# A minibinder against a polymerase nucleotidyl transferase domain

The binder covered a surface where helices of the target, a polymerase nucleotidyl transferase domain-containing protein, meet its strands, and where hydrophobic side chains lie beside charged ones. All structures and outcomes here are unverified computational predictions, not measurements.

Target sequence: METTDRIYSARAAYAALLESSLKRVVTVLSGLEGIKRISLVGSYARGRADLFTDLDILVVMDTDLSFIDRLRMLYPLLALPVDLDLLCYTPGELERMQDRPFIKHLRREEVVLYETSTS

Starting binder, 69 residues: MRRERAEKLLDILKDIMEMNEDISIEAQIFAQEIAKRLYRMISRGEDISEESLKEVVKEFLEEFREEIR

In silico complex, binder last:
Amino acid sequence: METTDRIYSARAAYAALLESSLKRVVTVLSGLEGIKRISLVGSYARGRADLFTDLDILVVMDTDLSFIDRLRMLYPLLALPVDLDLLCYTPGELERMQDRPFIKHLRREEVVLYETSTS
Amino acid sequence: MRRERAEKLLDILKDIMEMNEDISIEAQIFAQEIAKRLYRMISRGEDISEESLKEVVKEFLEEFREEIR
Repeated sequence: METTDRIYSARAAYAALLESSLKRVVTVLSGLEGIKRISLVGSYARGRADLFTDLDILVVMDTDLSFIDRLRMLYPLLALPVDLDLLCYTPGELERMQDRPFIKHLRREEVVLYETSTS
Repeated sequence: MRRERAEKLLDILKDIMEMNEDISIEAQIFAQEIAKRLYRMISRGEDISEESLKEVVKEFLEEFREEIR
């Protein structure tokens, strides 16, 4: 087995791991109360440029939890075999920040994975 | 002890962020990075030393102080 074949097999295994991890994120998070949207976004945040090693997930949720408590709740639920970057905002927070360049960039690159239509 | 120390750090970060309603996006991203690092260490069963915790807190306080001036 040549080194090139081992690298190709490792990449294919990692891609499958990413795909299964995305399905798990949606399955777990969509069951939470208050979830409005779950999206894949680029790993582009101030000072971050590596898009190929982490899952970058935007979660939009109605919640009274603080920013830190949202992360405290979400990260343990997602014991994934890949690194996970989570940002969790309420709809009101996103509306207030809608003109910030960072938020505009997130929305431009957003790929919606789940969105509730609950009224 | 290592999980308890990580949770204590998160409580400190929460208190600091709740003292200021207008937390910048940069501070939010930094807090997310700290939380990610802490939960990754917990999930891997890594020991979190007091020096590592102090360094993470120091980085956050320096970043947060610059944001709020």

Binder helix 1 lay against target F67, I68, D69 and R72. Helix 2 ran from target F102, past Y89 and L71, to Y75 and the acidic D54, D83 and D85. Each candidate was compared with the baseline, the best design up to that point. Mutations always refer to the binder.

## The middle of helix 2

The first candidate was Q32M. Q32 had packed against target L71 and L87 and hydrogen-bonded to Y75. Engagement with the target was predicted to strengthen, and this became the baseline. M32 gave up the hydrogen bond and lay against target L71 and D85, while binder D22 picked up a salt bridge to target R100. A flexible, nonpolar side chain probably suited the leucine surface better than an amide.

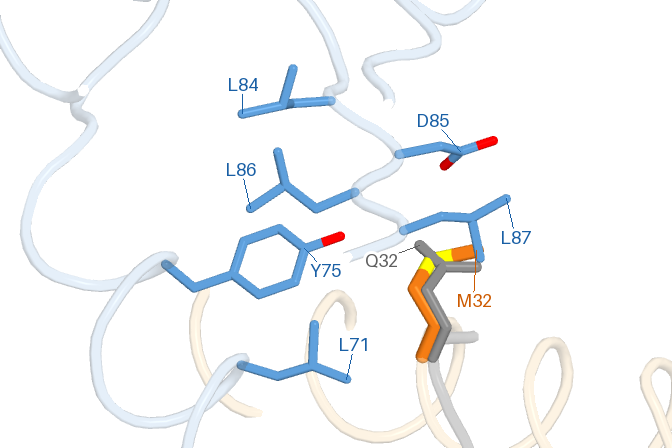
Q32M near target L71, Y75, D85 and L87, with the old side chain gray, the new one orange and target residues blue. The close-ups each come from a single predicted structure, whose polar contacts are dashed; the description keeps to bonds found in a majority of the models.

Q28L replaced a glutamine that rested on target F67 and hydrogen-bonded to Y89. The computed result was a loss relative to the baseline. The binder could not be placed reliably, plausibly because leucine cannot supply that hydrogen bond.

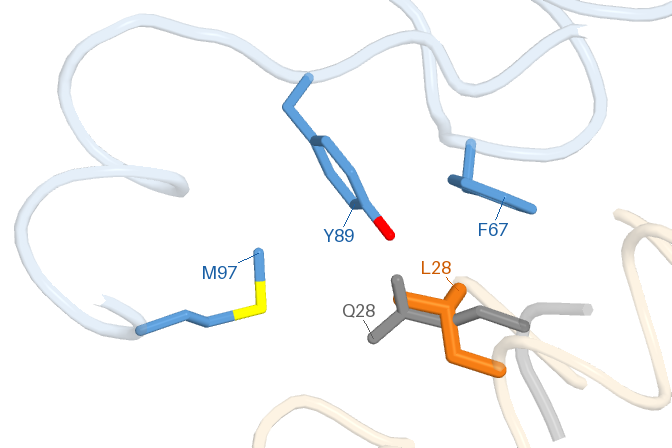
Q28L overlaid on the baseline pose, near target F67, Y89 and M97.

M32F/R40D changed the methionine on target L71 and an arginine paired with target D83. Of the two designs, the baseline was by far the better predicted binder. The candidate had no dependable pose. A rigid ring may have crowded the interface, and D40 would have faced another acid.

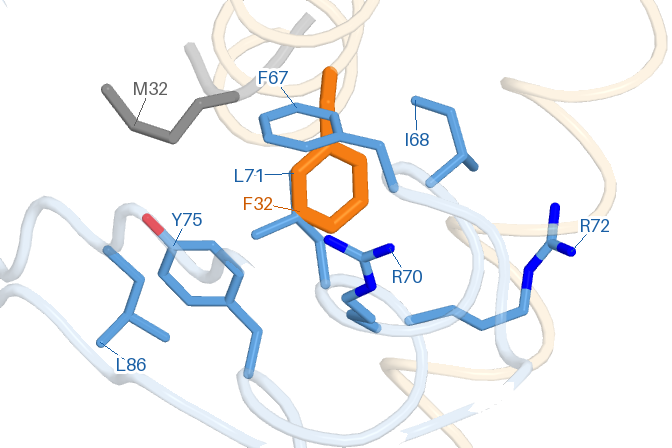
M32F overlaid on the baseline pose, near target F67, L71 and Y75.

## Contacts along both helices

Next came D11K/E18F/E33D. D11 had formed a salt bridge with target R72, E18 had grazed S66, and E33 had sat near the similarly charged D85. The combination badly hurt predicted binding and left the pose uncertain. Placing lysine opposite the arginine is a likely cause, though it was never tried alone.

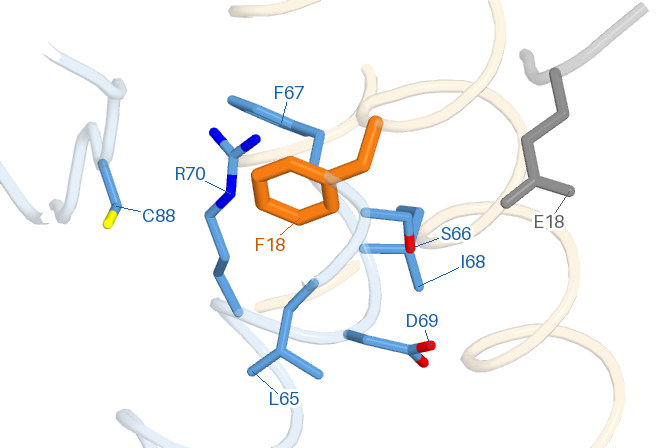
E18F overlaid on the baseline pose, near target S66, F67 and D69.

K14S/M32Y altered a lysine that lay across target S66 and I68 and paired with D69, along with the methionine on L71. Modelled binding worsened sharply, with no convincing placement. Serine could not preserve the salt bridge, and an aromatic ring at 32 may again have fitted poorly.

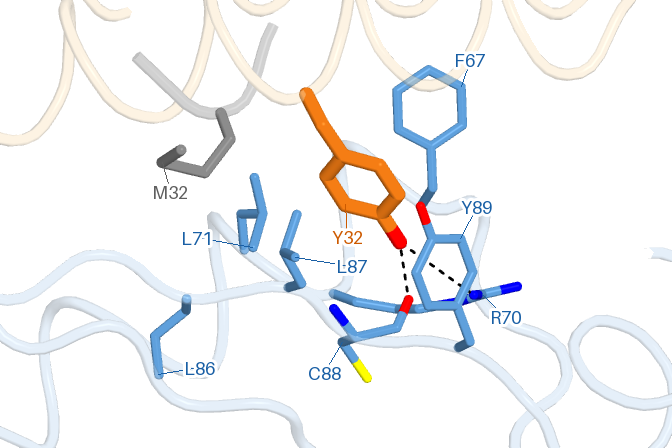
M32Y near target F67, L71, L87 and Y89.

I25P changed an isoleucine nestled against target R100, F102 and I103. Predicted engagement remained about steady, so the baseline stood. P25 touched target M97, R100 and F102. Proline is often tolerated near the start of a helix, and its ring seemed an adequate packing substitute.

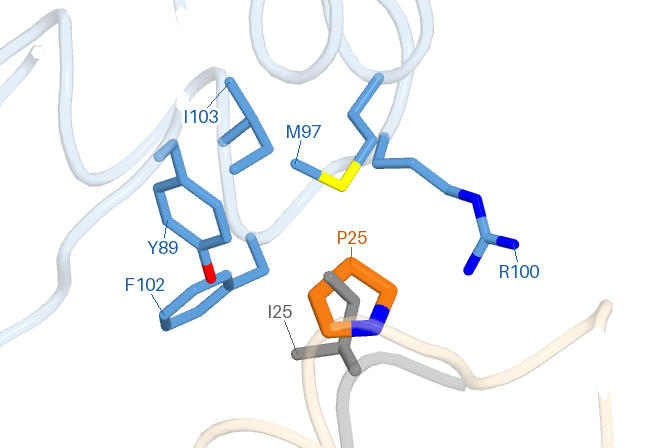
I25P near target M97, R100, F102 and I103.

In L10A/E18D, the leucine had covered target I68 and R72, while the glutamate had only brushed S66. The prediction was a large loss against the baseline, and no clear pose emerged. Shortening L10 probably removed useful hydrophobic packing, although E18D may have contributed.

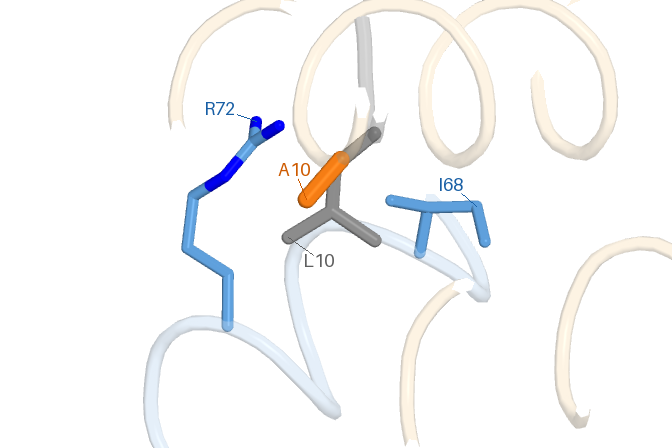
L10A overlaid on the baseline pose, near target I68 and R72.

M17L/D22H/E59A involved a methionine on target F67 and I68, the loop aspartate paired with target R100, and a helix 3 glutamate with no lasting target contact. This candidate was much the better predicted binder and became the baseline. L17 kept both partners, neither H22 nor A59 held a target contact, and binder M32 now reached target F67. Leucine may have fitted the hydrophobic patch more snugly, but the contacts do not reveal which mutation mattered.

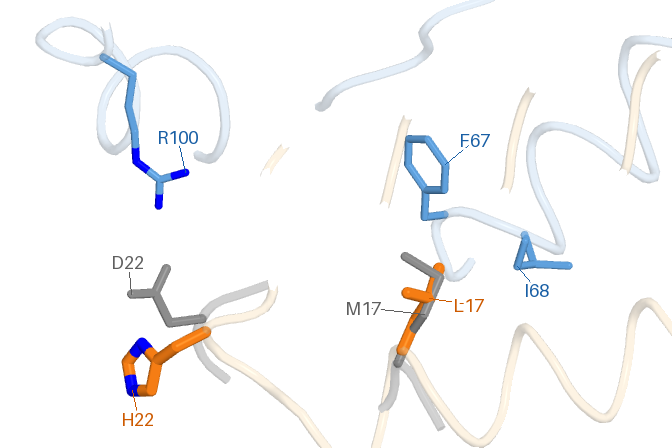
M17L and D22H with target F67, I68 and R100.

K14I/L17Y then changed the lysine paired with target D69 and the leucine on F67 and I68. It greatly weakened predicted binding, leaving no trustworthy pose. Isoleucine cannot form the salt bridge, and tyrosine may have been too bulky at 17.

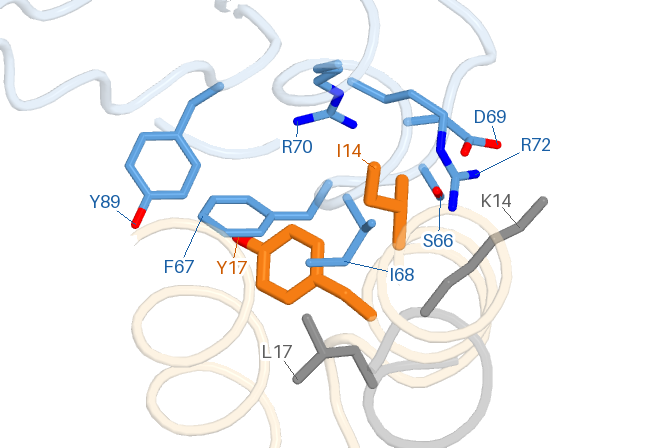
K14I and L17Y overlaid on the baseline pose, near target F67, I68 and D69.

## Helix 2 and its neighbors

I25P/R40K changed the isoleucine on target M97, R100, F102 and I103, and the arginine paired with D83. Computed binding improved, and both mutations were carried forward. P25 retained all those partners except I103, and K40 preserved the salt bridge. Since I25P alone had been neutral, the gain may have come from lysine or from the changed background; the contacts offer little explanation.

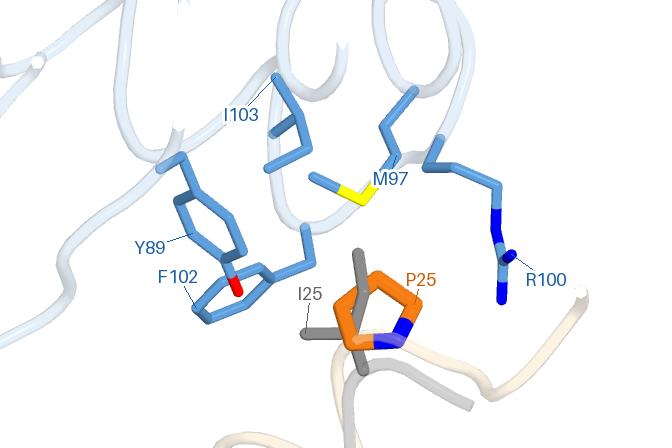
I25P beside target Y89, M97, R100 and F102.

E7D/Y39N altered residues that both touched target R72. E7 had made a salt bridge and a backbone hydrogen bond with it, and Y39 had packed on it and on target Y75 and P76. Predicted engagement faded dramatically, and the pose became unreliable. The shorter acid may have lacked the reach, and asparagine offers little of tyrosine's packing surface.

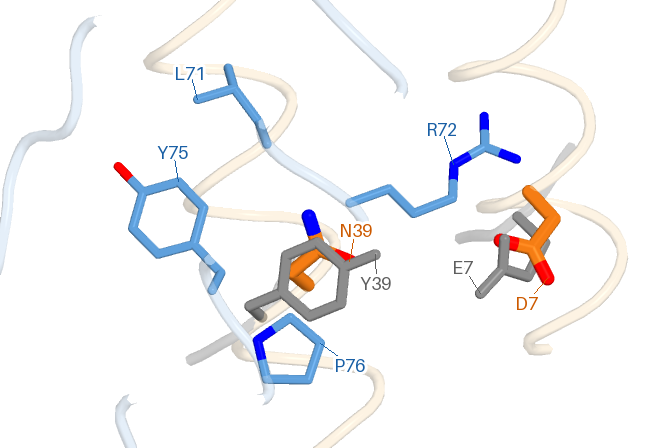
Y39N and E7D near target L71, R72, Y75 and P76.

Q28L/I29Y/Y39F changed the glutamine bonded to target Y89, an isoleucine on F102, and the tyrosine on R72, Y75 and P76. The computed outcome was a loss against the baseline. L28 stayed on target F67 without the hydrogen bond, Y29 stayed on F102, and F39 traded P76 for L71. Binder E7 lost its hold on target R72, and L10 left I68, suggesting that helix 1 had loosened.

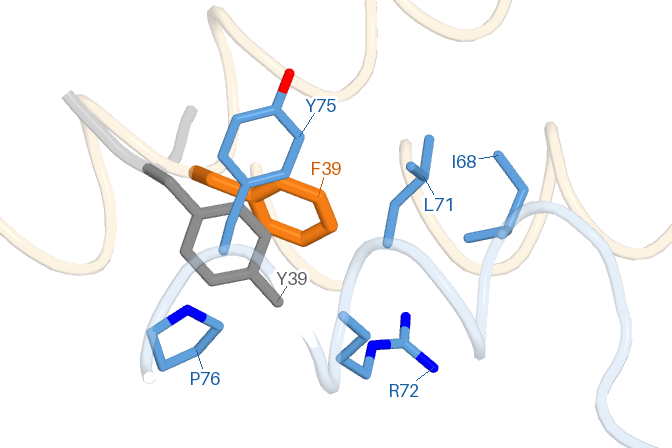
Y39F near target L71, R72, Y75 and P76.

R2S/L38G replaced residues that had no persistent contact with the target. The baseline was the better predicted binder by a wide margin, and the candidate could not be positioned with confidence. Contacts do not explain this, but glycine may have destabilized helix 2.

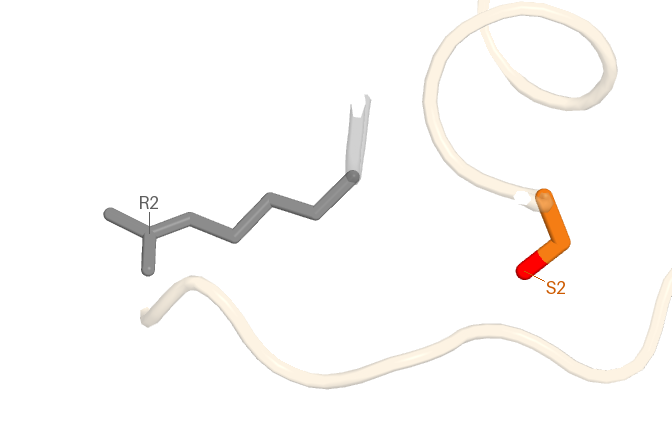
R2S overlaid on the baseline pose, with no target residue close enough to draw.

D15E/I29Y combined a change at a position lacking target contact with one at the isoleucine on target F102. It helped predicted binding and became the baseline. E15 remained uninvolved, whereas Y29 packed on target L87 and F102 and hydrogen-bonded to D85. Binder E26 also reached target F102. Tyrosine plausibly suited this boundary between hydrophobic and acidic surface, although its effect was not isolated, and it had not made that hydrogen bond alongside Q28L/Y39F.

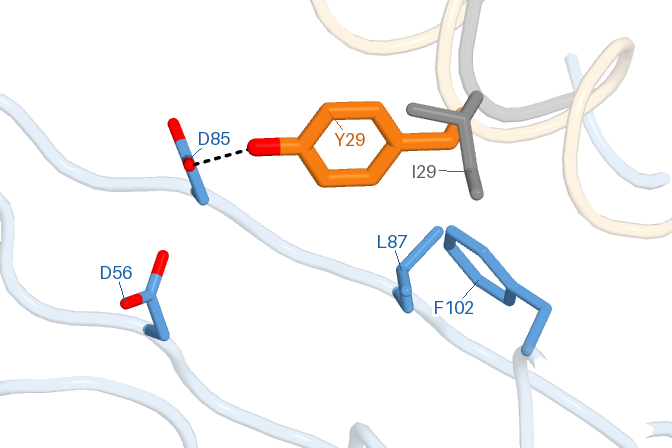
I29Y near target D56, D85, L87 and F102.

Q28L/E33K/Y39F revisited positions 28 and 39, still on target Y89 and Y75 respectively, and reversed the charge of a glutamate near target D54 and D85. Modelled binding worsened greatly. K33 did form a salt bridge with target D85, but L28 merely packed against F67, Y89 and M97, and F39 again left P76 for L71. Binder L10 lost its packing and E7 its backbone hydrogen bond. The new ion pair apparently could not offset these losses.

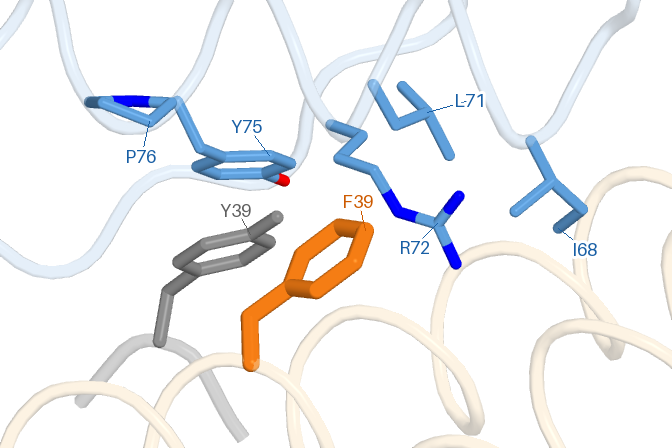
Y39F beside target I68, L71, R72 and Y75.

## Helix 1 and the central patch

A6L enlarged an alanine that had no regular target contact. Predicted engagement weakened. L6 made no steady contact either, while binder E7 lost its backbone hydrogen bond to target R72 and L17 slipped off F67. The extra bulk may have shifted helix 1.

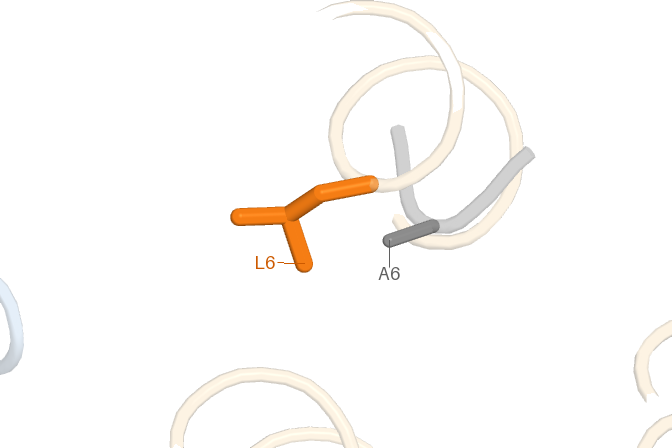
A6L, with no target residue near enough to draw.

E26D/M32K changed a glutamate that paired with target R100 and rested on F102, and the methionine now touching target F67, L71, D85 and L87. The prediction was a severe loss relative to the baseline, with no credible pose. Burying a charge in that largely hydrophobic patch was probably costly, and aspartate may have fallen short of R100.

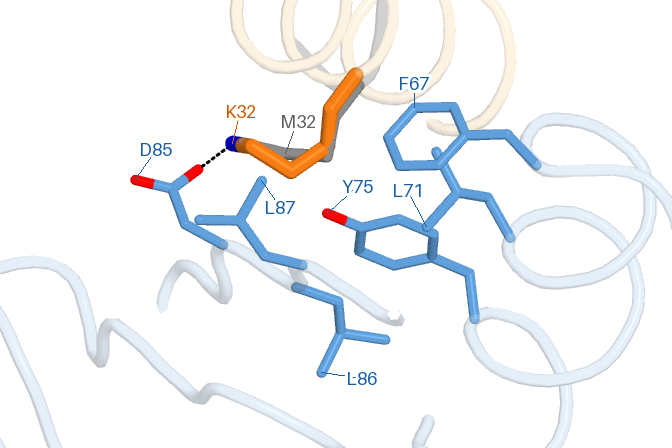
M32K near target F67, L71, D85 and L87.

## What the target wants

The best design carried D15E/M17L/D22H/I25P/I29Y/Q32M/R40K/E59A. Its interface was modelled confidently, and its predicted binding was far better than that of the start.

Final binder: MRRERAEKLLDILKEILEMNEHISPEAQYFAMEIAKRLYKMISRGEDISEESLKEVVKAFLEEFREEIR

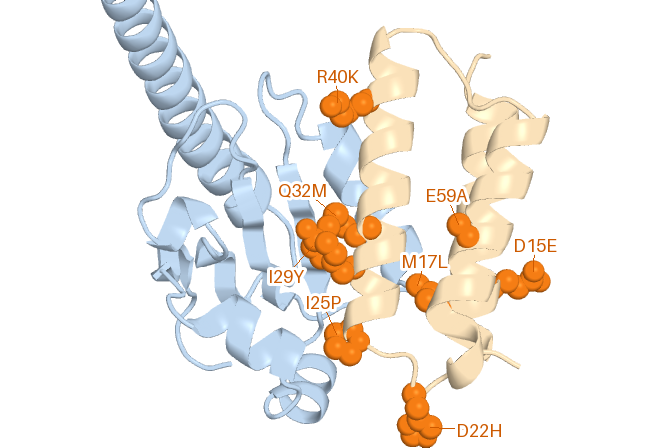
The final complex, with the target pale blue, the binder pale orange and side chains that differ from the start as orange spheres.

The predictions favored aliphatic side chains over target F67, I68 and L71, supplied by binder L10, L13, L17 and a flexible M32. Around these, they favored binder Q28 hydrogen-bonding to target Y89, Y29 spanning target D85 and F102, and Y39 against target Y75 and P76. Position 25 accepted isoleucine or proline.

The favored charges complemented the rim: binder E7 and D11 faced target R72, K14 faced D69, E26 faced R100, K36 faced D54 and D85, and K40 faced D83.

The predictions argued against leucine at binder positions 6 and 28, each tested alone. With less certainty, because the mutations came in combinations, they also disfavored aromatic or charged residues at 32, a smaller residue at 10, loss of lysine at 14, replacement of Y39, charge reversal at 11 or 40, and glycine within helix 2.